The starting design is a 75-residue minibinder with two helices, and it has no confidently predicted position on its target, a DUF1294 domain-containing protein from Betaproteobacteria. All structures and binding effects described here are computed, and none is measured.

Target sequence: MGACSLFFAILTLAALTGKLPWPMIWLYAAASLITFVTYRIDKSAARQGSRRTPENTLHLLALMGGWPGALIAQQHLRHKSAKTSFQLVFRATVLLNCGALGLLSTQAGALRSMLATL

Starting binder: VKELKKKLLKILEKMTIESFKEFIKKAEKYEEKKEEAEEKGEGKEEVEEALVEKLIAGFKLVLPFQAIPFVEYIL

The two are predicted to dock like this:
């Protein structure tokens, strides 16, 4: 809960300082909503014995920027939170997503200068 | 400059699609190796290697995907 609020606050601050495109905030928000709904559907399927959502799909959603919604779902719905193998990969996807975001944010100025020169 | 920006966006979109396909392929390989290791109780190195490949493919996917807004909005 608090981690998601802090993350979005950091994103908002970065956007205000001009280091982050505003659409990135919308990307994370939309992906988080889709991811949360997907986690909820998977939990319902598990209770009813119907077809489960593949773990790779959940990890893909988290990787693409849906990890805040996945965190909310894991805490609120208490789904997948205790599965060690799932959590390992999930944390890796969060690190990869944040790493890519940080890399792009720090390099955007350099890229702009290079393109202006061309 | 607009012409270069449009070309770059198209390249990033193509890279995202190709990386998505690679990620799915690596993710399926990882799941297969994980199931095999659980049945036999061995092969942990192969599972770890498949996981690393999946994660590398994931980074190759997320980087161009996230770059698109930077190019479109910042540049």
């Amino acid at each position: 809960m608090g981690a998601c609020s802090l993350f979005f606050a950091i994103l908002t601050l970065a956007a205000l300082t001009g280091k982050l495109p505003w659409p990135m905030i919308w990307l994370y928000a939309a992906a988080s909503l889709i991811t949360f709904v997907t986690y909820r559907i998977d939990k319902s399927a598990a209770r009813q014995g119907s077809r489960r959502t593949p773990e790779n799909t959940l990890h893909l959603l988290a990787l693409m920027g849906g990890w805040p919604g996945a965190l909310i779902a894991q805490q609120h719905l208490r789904h997948k939170s205790a599965k060690t193998s799932f959590q390992l990969v999930f944390r890796a996807t969060v690190l990869l997503n944040c790493g890519a975001l940080g890399l792009l944010s720090t390099q955007a100025g350099a890229l702009r200068s290079m393109l202006a020169t061309l | 400059v607009k012409e270069l920006k449009k070309k770059l966006l198209k390249i990033l979109e193509k890279m995202t699609i190709e990386s998505f396909k690679e990620f799915i392929k690596k993710a399926e390989k990882y799941e297969e190796k994980k199931e095999e290791a659980e049945e036999k109780g061995e092969g942990k190195e192969e599972v770890e290697e498949a996981l690393v490949e999946k994660l590398i493919a994931g980074f190759k996917l997320v980087l161009p995907f996230q770059a698109i807004p930077f190019v479109e909005y910042i540049l």

Each candidate is compared with the parent sequence, the best design up to that point. Carrying Glu28 to Asp, the binder is predicted to bind about as well as the parent sequence. The change shortens an acidic side chain in the first helix, and neither version has a reliable pose.

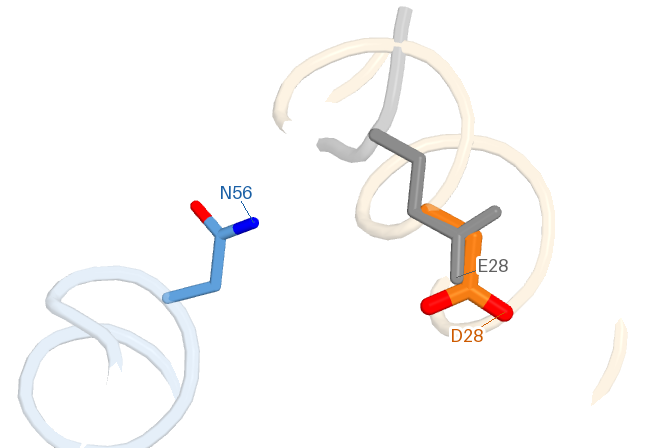
Glu28 to Asp near target Asn56, with the old side chain gray, the new one orange and target residues blue. The close-ups each come from a single predicted structure, whose polar contacts are dashed; the text goes by what most predictions agree on, which may be fewer bonds.

The variant Phe70 to Glu gives a predicted loss of affinity. A charge replaces an aromatic ring in the second helix, possibly removing a useful nonpolar surface, but both placements are too uncertain to tell.

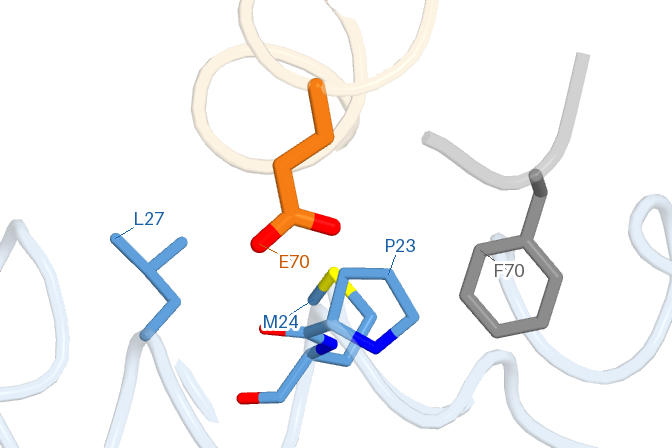
Phe70 to Glu with target Pro23, Met24 and Leu27, the old binder laid onto the new pose.

Together, Phe20 to Ser, Val62 to Asp and Gln66 to Arg are expected to be detrimental to binding. They remove hydrophobic side chains from both helices and add charges to the second. The pose stays unresolved, and no single change can be blamed.

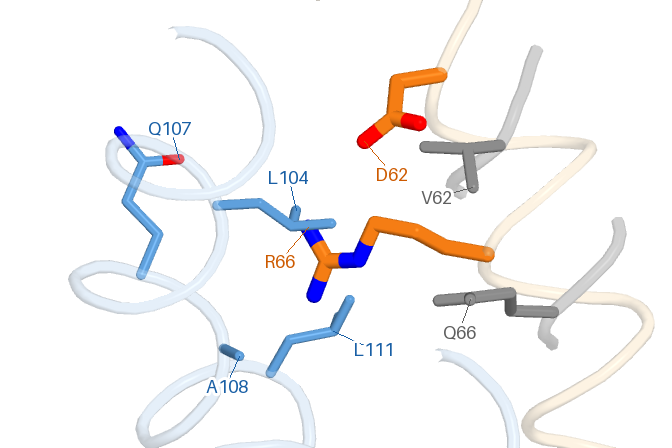
Gln66 to Arg and Val62 to Asp with target Leu104, Gln107, Ala108 and Leu111, the old binder laid onto the new pose.

Ile74 is changed to Val, and predicted binding stays about the same. This residue in the C-terminal loop becomes smaller but remains branched and nonpolar, and the binder still lacks a dependable position.

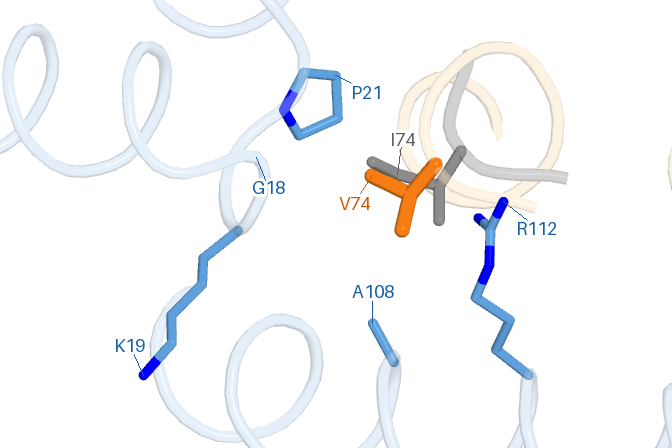
Ile74 to Val with target Gly18, Lys19, Pro21, Ala108 and Arg112.

With Val1 to Ser, the binder is predicted to be much stronger. It now takes a defined pose, with its second helix against a largely hydrophobic face of the target. Ser1 itself makes no steady contact, so its contacts do not explain the gain. This candidate becomes the parent sequence.

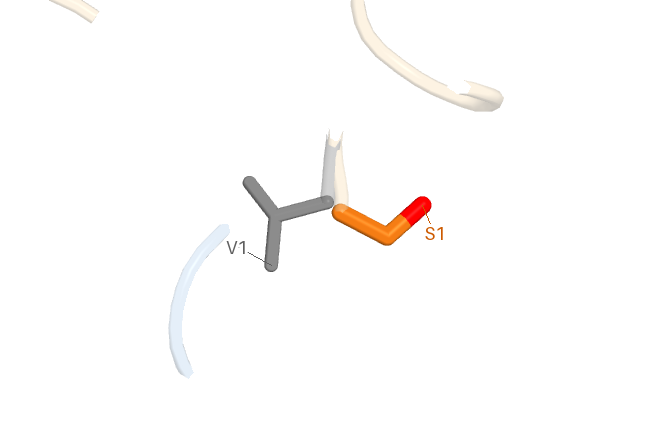
Val1 to Ser, with no target residue close enough to be drawn.

The variant Tyr73 to His shows roughly equal predicted affinity. Either ring rests on target Pro23, which suggests that the smaller one suffices in this setting. Tyr73 is retained.

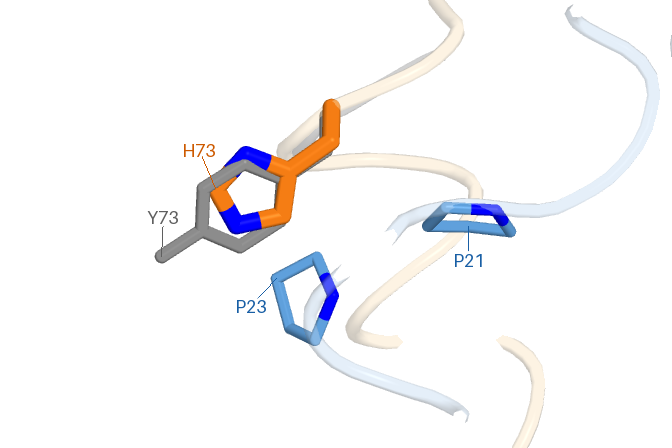
Tyr73 to His with target Pro21 and Pro23.

Phe65 to Tyr, Ala67 to Val and Tyr73 to Phe are jointly expected to be very harmful to binding. In the parent sequence, Phe65 lies against target Leu27 and Met64, Ala67 against Leu104, and Tyr73 against Pro23. The candidate has no reliable pose. An added hydroxyl at 65 or extra bulk at 67 could disturb close nonpolar packing, but the effects are not separated.

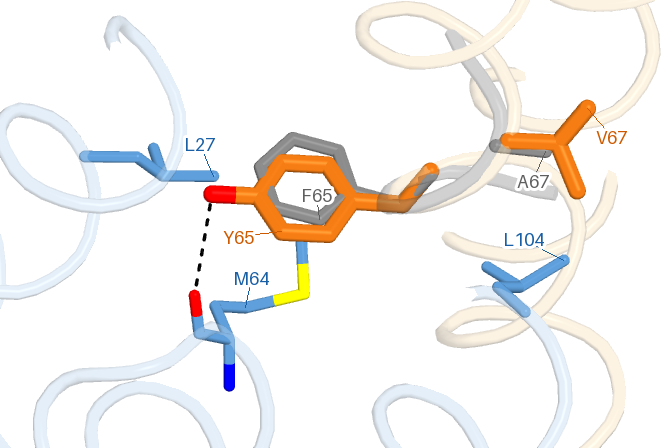
Phe65 to Tyr and Ala67 to Val with target Leu27, Met64 and Leu104.

Glu28 is changed to Arg, Tyr73 to Trp and Leu75 to Tyr, and predicted binding declines. Residue 28 only grazes target Asn56 in either form. Trp73 leaves Pro23 for the target stretch from Gly18 to Pro21, while Tyr75 meets Leu115 in place of Leu111 and Arg112. Binder Ile74 gains Arg112, but Gln66 loses its packing on Met24 and Leu101, and Pro69 loses Pro21. The larger rings may displace this end of the binder, though neither is tested alone.

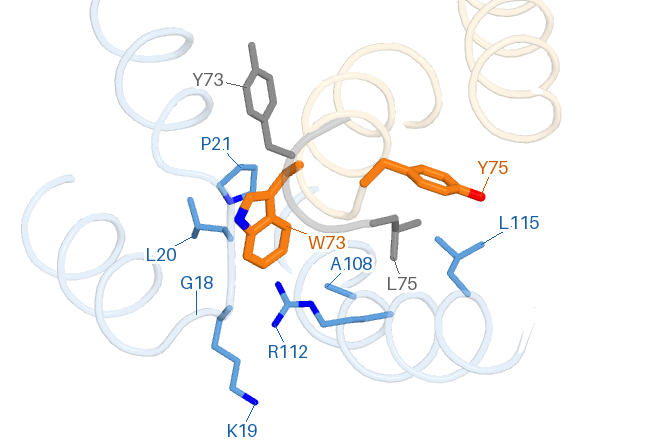
Tyr73 to Trp and Leu75 to Tyr with target Gly18 to Pro21, Ala108, Arg112 and Leu115.

Carrying Leu75 to Asn, the binder is predicted to bind more strongly. The terminal residue trades packing on target Leu111 and Arg112 for a backbone hydrogen bond to Arg112. Binder Val71 now covers Leu111, Ile74 reaches Arg112 and Ser1 meets Leu118, while Gln66 leaves Leu101 and Pro69 leaves Pro21. A small polar terminus may let its nonpolar neighbours settle more closely. The change enters the parent sequence.

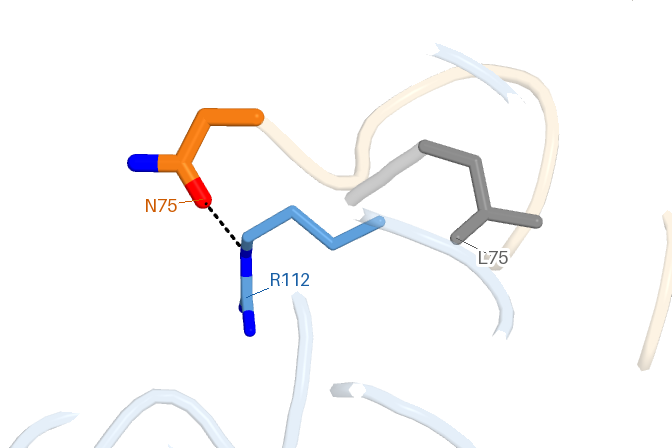
Leu75 to Asn with target Arg112, the old binder laid onto the new pose.

The variant Tyr73 to His, made on this new parent sequence, gives a large predicted loss of affinity. His73 moves from target Pro23 to Pro21. Binder Val62, Phe70 and Ile74 pick up Ala100, Ala108 and Leu115, respectively, but the Ser1–Leu118 and Val71–Leu111 contacts and the Asn75 hydrogen bond disappear. Since the same change was neutral earlier, the arrangement that came with Asn75 appears to depend more on tyrosine.

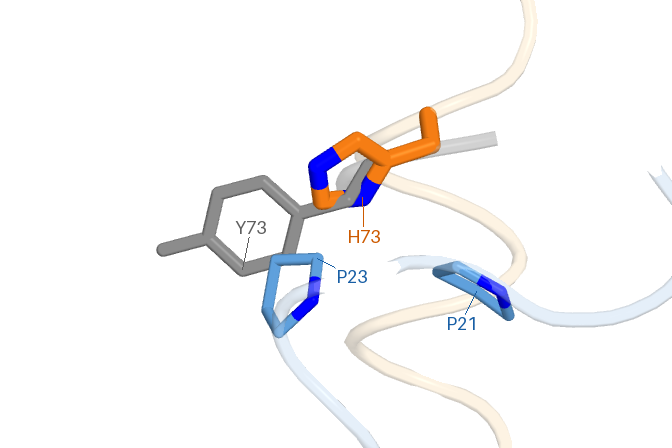
Tyr73 to His with target Pro21 and Pro23.

Leu61 to Lys is expected to be severely detrimental to binding. Leu61 rests on target Met64, and with lysine the binder no longer docks with any confidence. The probable cost is a charge placed against a nonpolar patch.

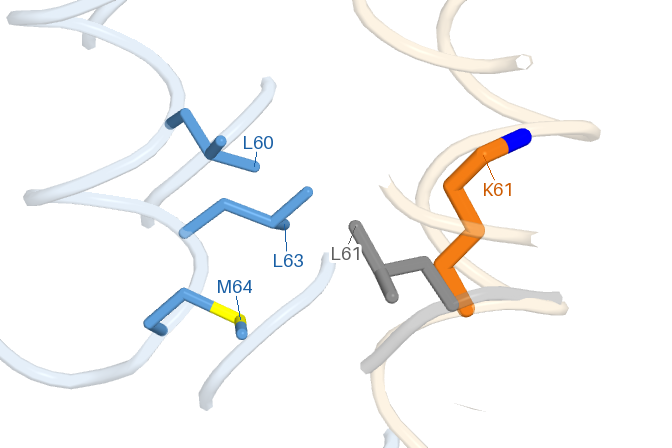
Leu61 to Lys with target Leu60, Leu63 and Met64.

Phe70 is changed to Trp, and predicted binding falls sharply. Phe70 sits among target Leu20, Pro21, Met24, Leu101, Leu104 and Ser105, and tryptophan keeps most of these, exchanging Leu101 for Ala108. Elsewhere, binder Val62 gains Ala100, Tyr73 shifts from Pro23 to Pro21 and Arg112, Ser1 loses Leu118 and Val71 loses Leu111. The bigger ring seems to fit only by unseating other residues.

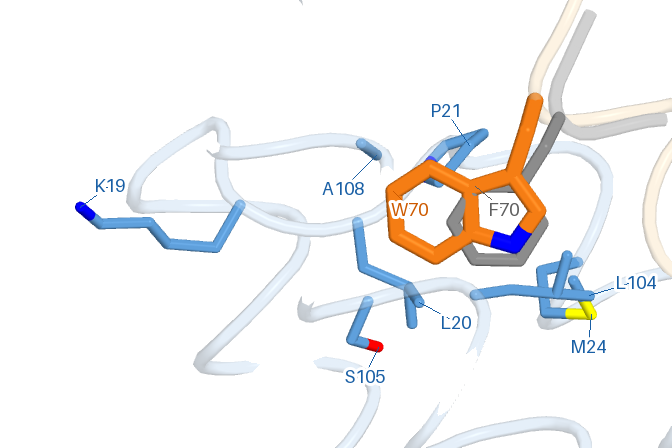
Phe70 to Trp with target Lys19, Leu20, Pro21, Met24, Leu104, Ser105 and Ala108.

With Ile24 to Met, Leu61 to Phe and Val62 to Ser, the binder is predicted to be stronger. Met24 of the binder only brushes target Asn56, where isoleucine had no steady contact. Phe61 extends the packing on Met64 to Leu60 and Leu63. Ser62 stays against Leu63 and adds a hydrogen bond to its backbone. Binder Gln66 switches its backbone partner from Leu101 to Asn97, and Phe70 trades Leu101 for Ala108. Wider nonpolar coverage and the new hydrogen bond are plausible contributors, but neither is isolated. All three changes pass into the parent sequence.

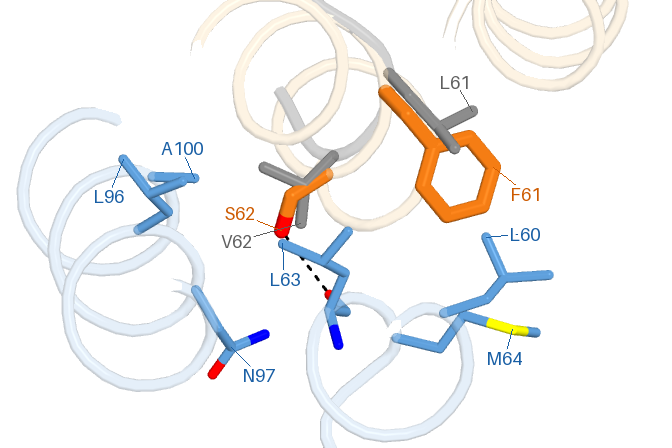
Val62 to Ser and Leu61 to Phe with target Leu60, Leu63, Met64, Leu96, Asn97 and Ala100.

The variant Gln66 to Met leaves predicted affinity about level. Gln66 touches target Met24 and hydrogen-bonds to Tyr28 and the Asn97 backbone. Methionine gives up those bonds and packs against Met24, Leu27 and Tyr28, while binder Ser62 gains a hydrogen bond to Asn97. These gains and losses may balance, and Gln66 is kept.

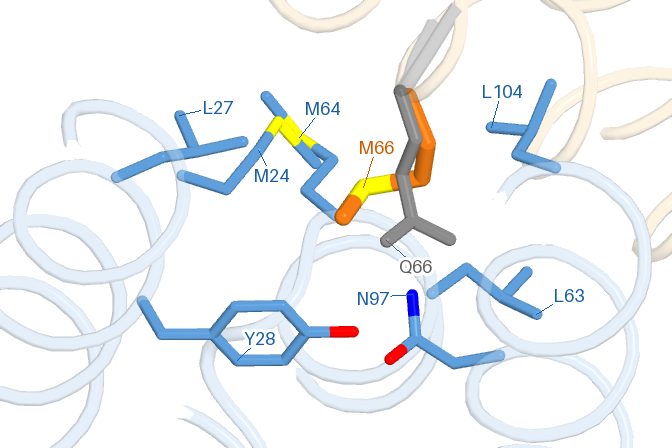
Gln66 to Met with target Met24, Leu27, Tyr28, Leu63, Met64, Asn97 and Leu104.

In combination, Leu55 to Met, Gln66 to Asn and Ile74 to Met are expected to weaken binding greatly. Residue 55 keeps target Ala92 and Leu96. The shorter Asn66 still touches Met24, but bonds to the Leu63 backbone instead of Tyr28 and Asn97. Met74 exchanges Leu111 for Ala108. Binder Phe70 returns from Ala108 to Leu101, and Lys34 gains a hydrogen bond to Ser85. Lost reach at 66 and poorer packing at 74 could both contribute.

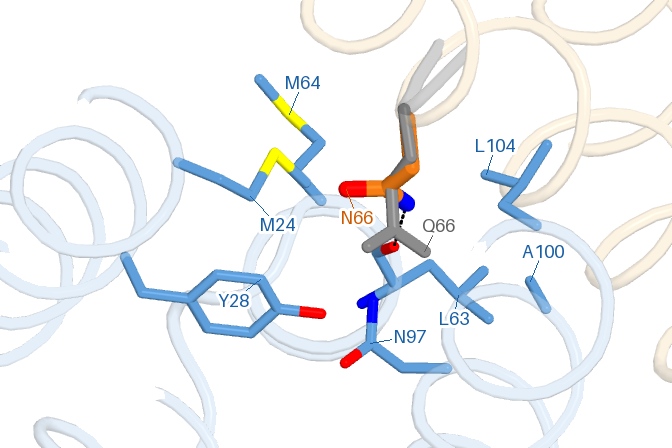
Gln66 to Asn with target Met24, Tyr28, Leu63, Met64, Asn97, Ala100 and Leu104.

Ile74 alone is changed to Met, and predicted binding declines. Methionine keeps target Pro21 and Arg112 but swaps Leu111 for Leu20. Binder Gln66 and Phe70 gain Leu101, while Leu4, Ser62 and Phe70 lose packing on Leu115, Leu63 and Ala108, respectively. Branched isoleucine appears to fill this site better. The decline is smaller than in the preceding candidate, suggesting a further cost there from Met55, Asn66 or both.

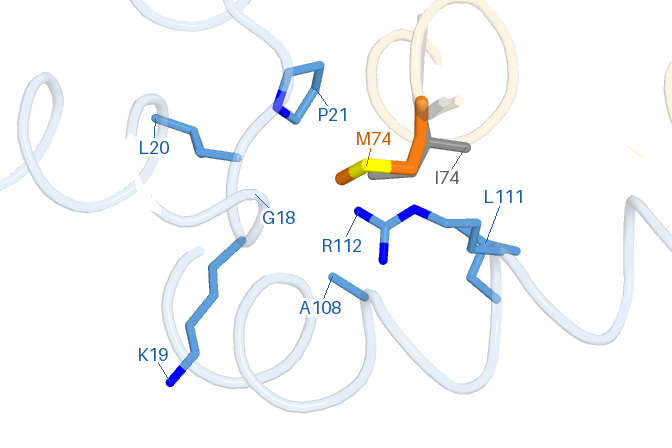
Ile74 to Met with target Gly18 to Pro21, Ala108, Leu111 and Arg112.

The best design overall carries Val1 to Ser, Ile24 to Met, Leu61 to Phe, Val62 to Ser and Leu75 to Asn. It has a confidently modelled interface and is predicted to bind far better than the starting design.

Final binder: SKELKKKLLKILEKMTIESFKEFMKKAEKYEEKKEEAEEKGEGKEEVEEALVEKLIAGFKFSLPFQAIPFVEYIN

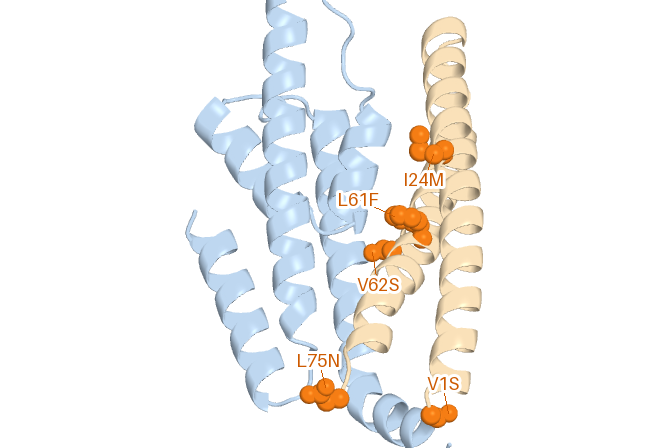
The final complex, with the target pale blue, the binder pale orange and side chains that differ from the start as orange spheres.

For this target, the predictions favor a closely fitted, mostly hydrophobic second helix. Binder Phe61 and Phe65, supported by Phe20 and Phe23 from the first helix, cover the patch formed by target Leu60, Leu63 and Met64. Binder Leu55, Phe59, Leu63 and Ala67 follow the target surface from Ala92 to Leu104. Phe70 sits between the target's Leu20–Pro21 loop and its Leu104–Leu111 stretch, flanked by binder Pro69 on Met24 and Leu27, Val71 on Leu111, Tyr73 on Pro23, and branched Ile74 on Pro21, Leu111 and Arg112.

Polar side chains suit particular spots. Binder Ser62 bonds to the target Leu63 backbone and Lys54 to Asn56, while position 66 accepts glutamine or the similarly long methionine. Small polar residues are favored at both termini. In the final model, Ser1 forms a backbone hydrogen bond with target Leu115 and joins Leu4 against Leu118, although the earlier Asn75 bond is not evident.

The predictions disfavor lysine at 61, glutamate or tryptophan at 70, methionine at 74 and, once Asn75 is present, histidine at 73. Tyr65, Val67, Asn66 and bulkier rings at 73 and 75 are suspect only as parts of unfavorable combinations. Binder Glu31 remains close to the like-charged target Glu55, a possible repulsion that no candidate tests.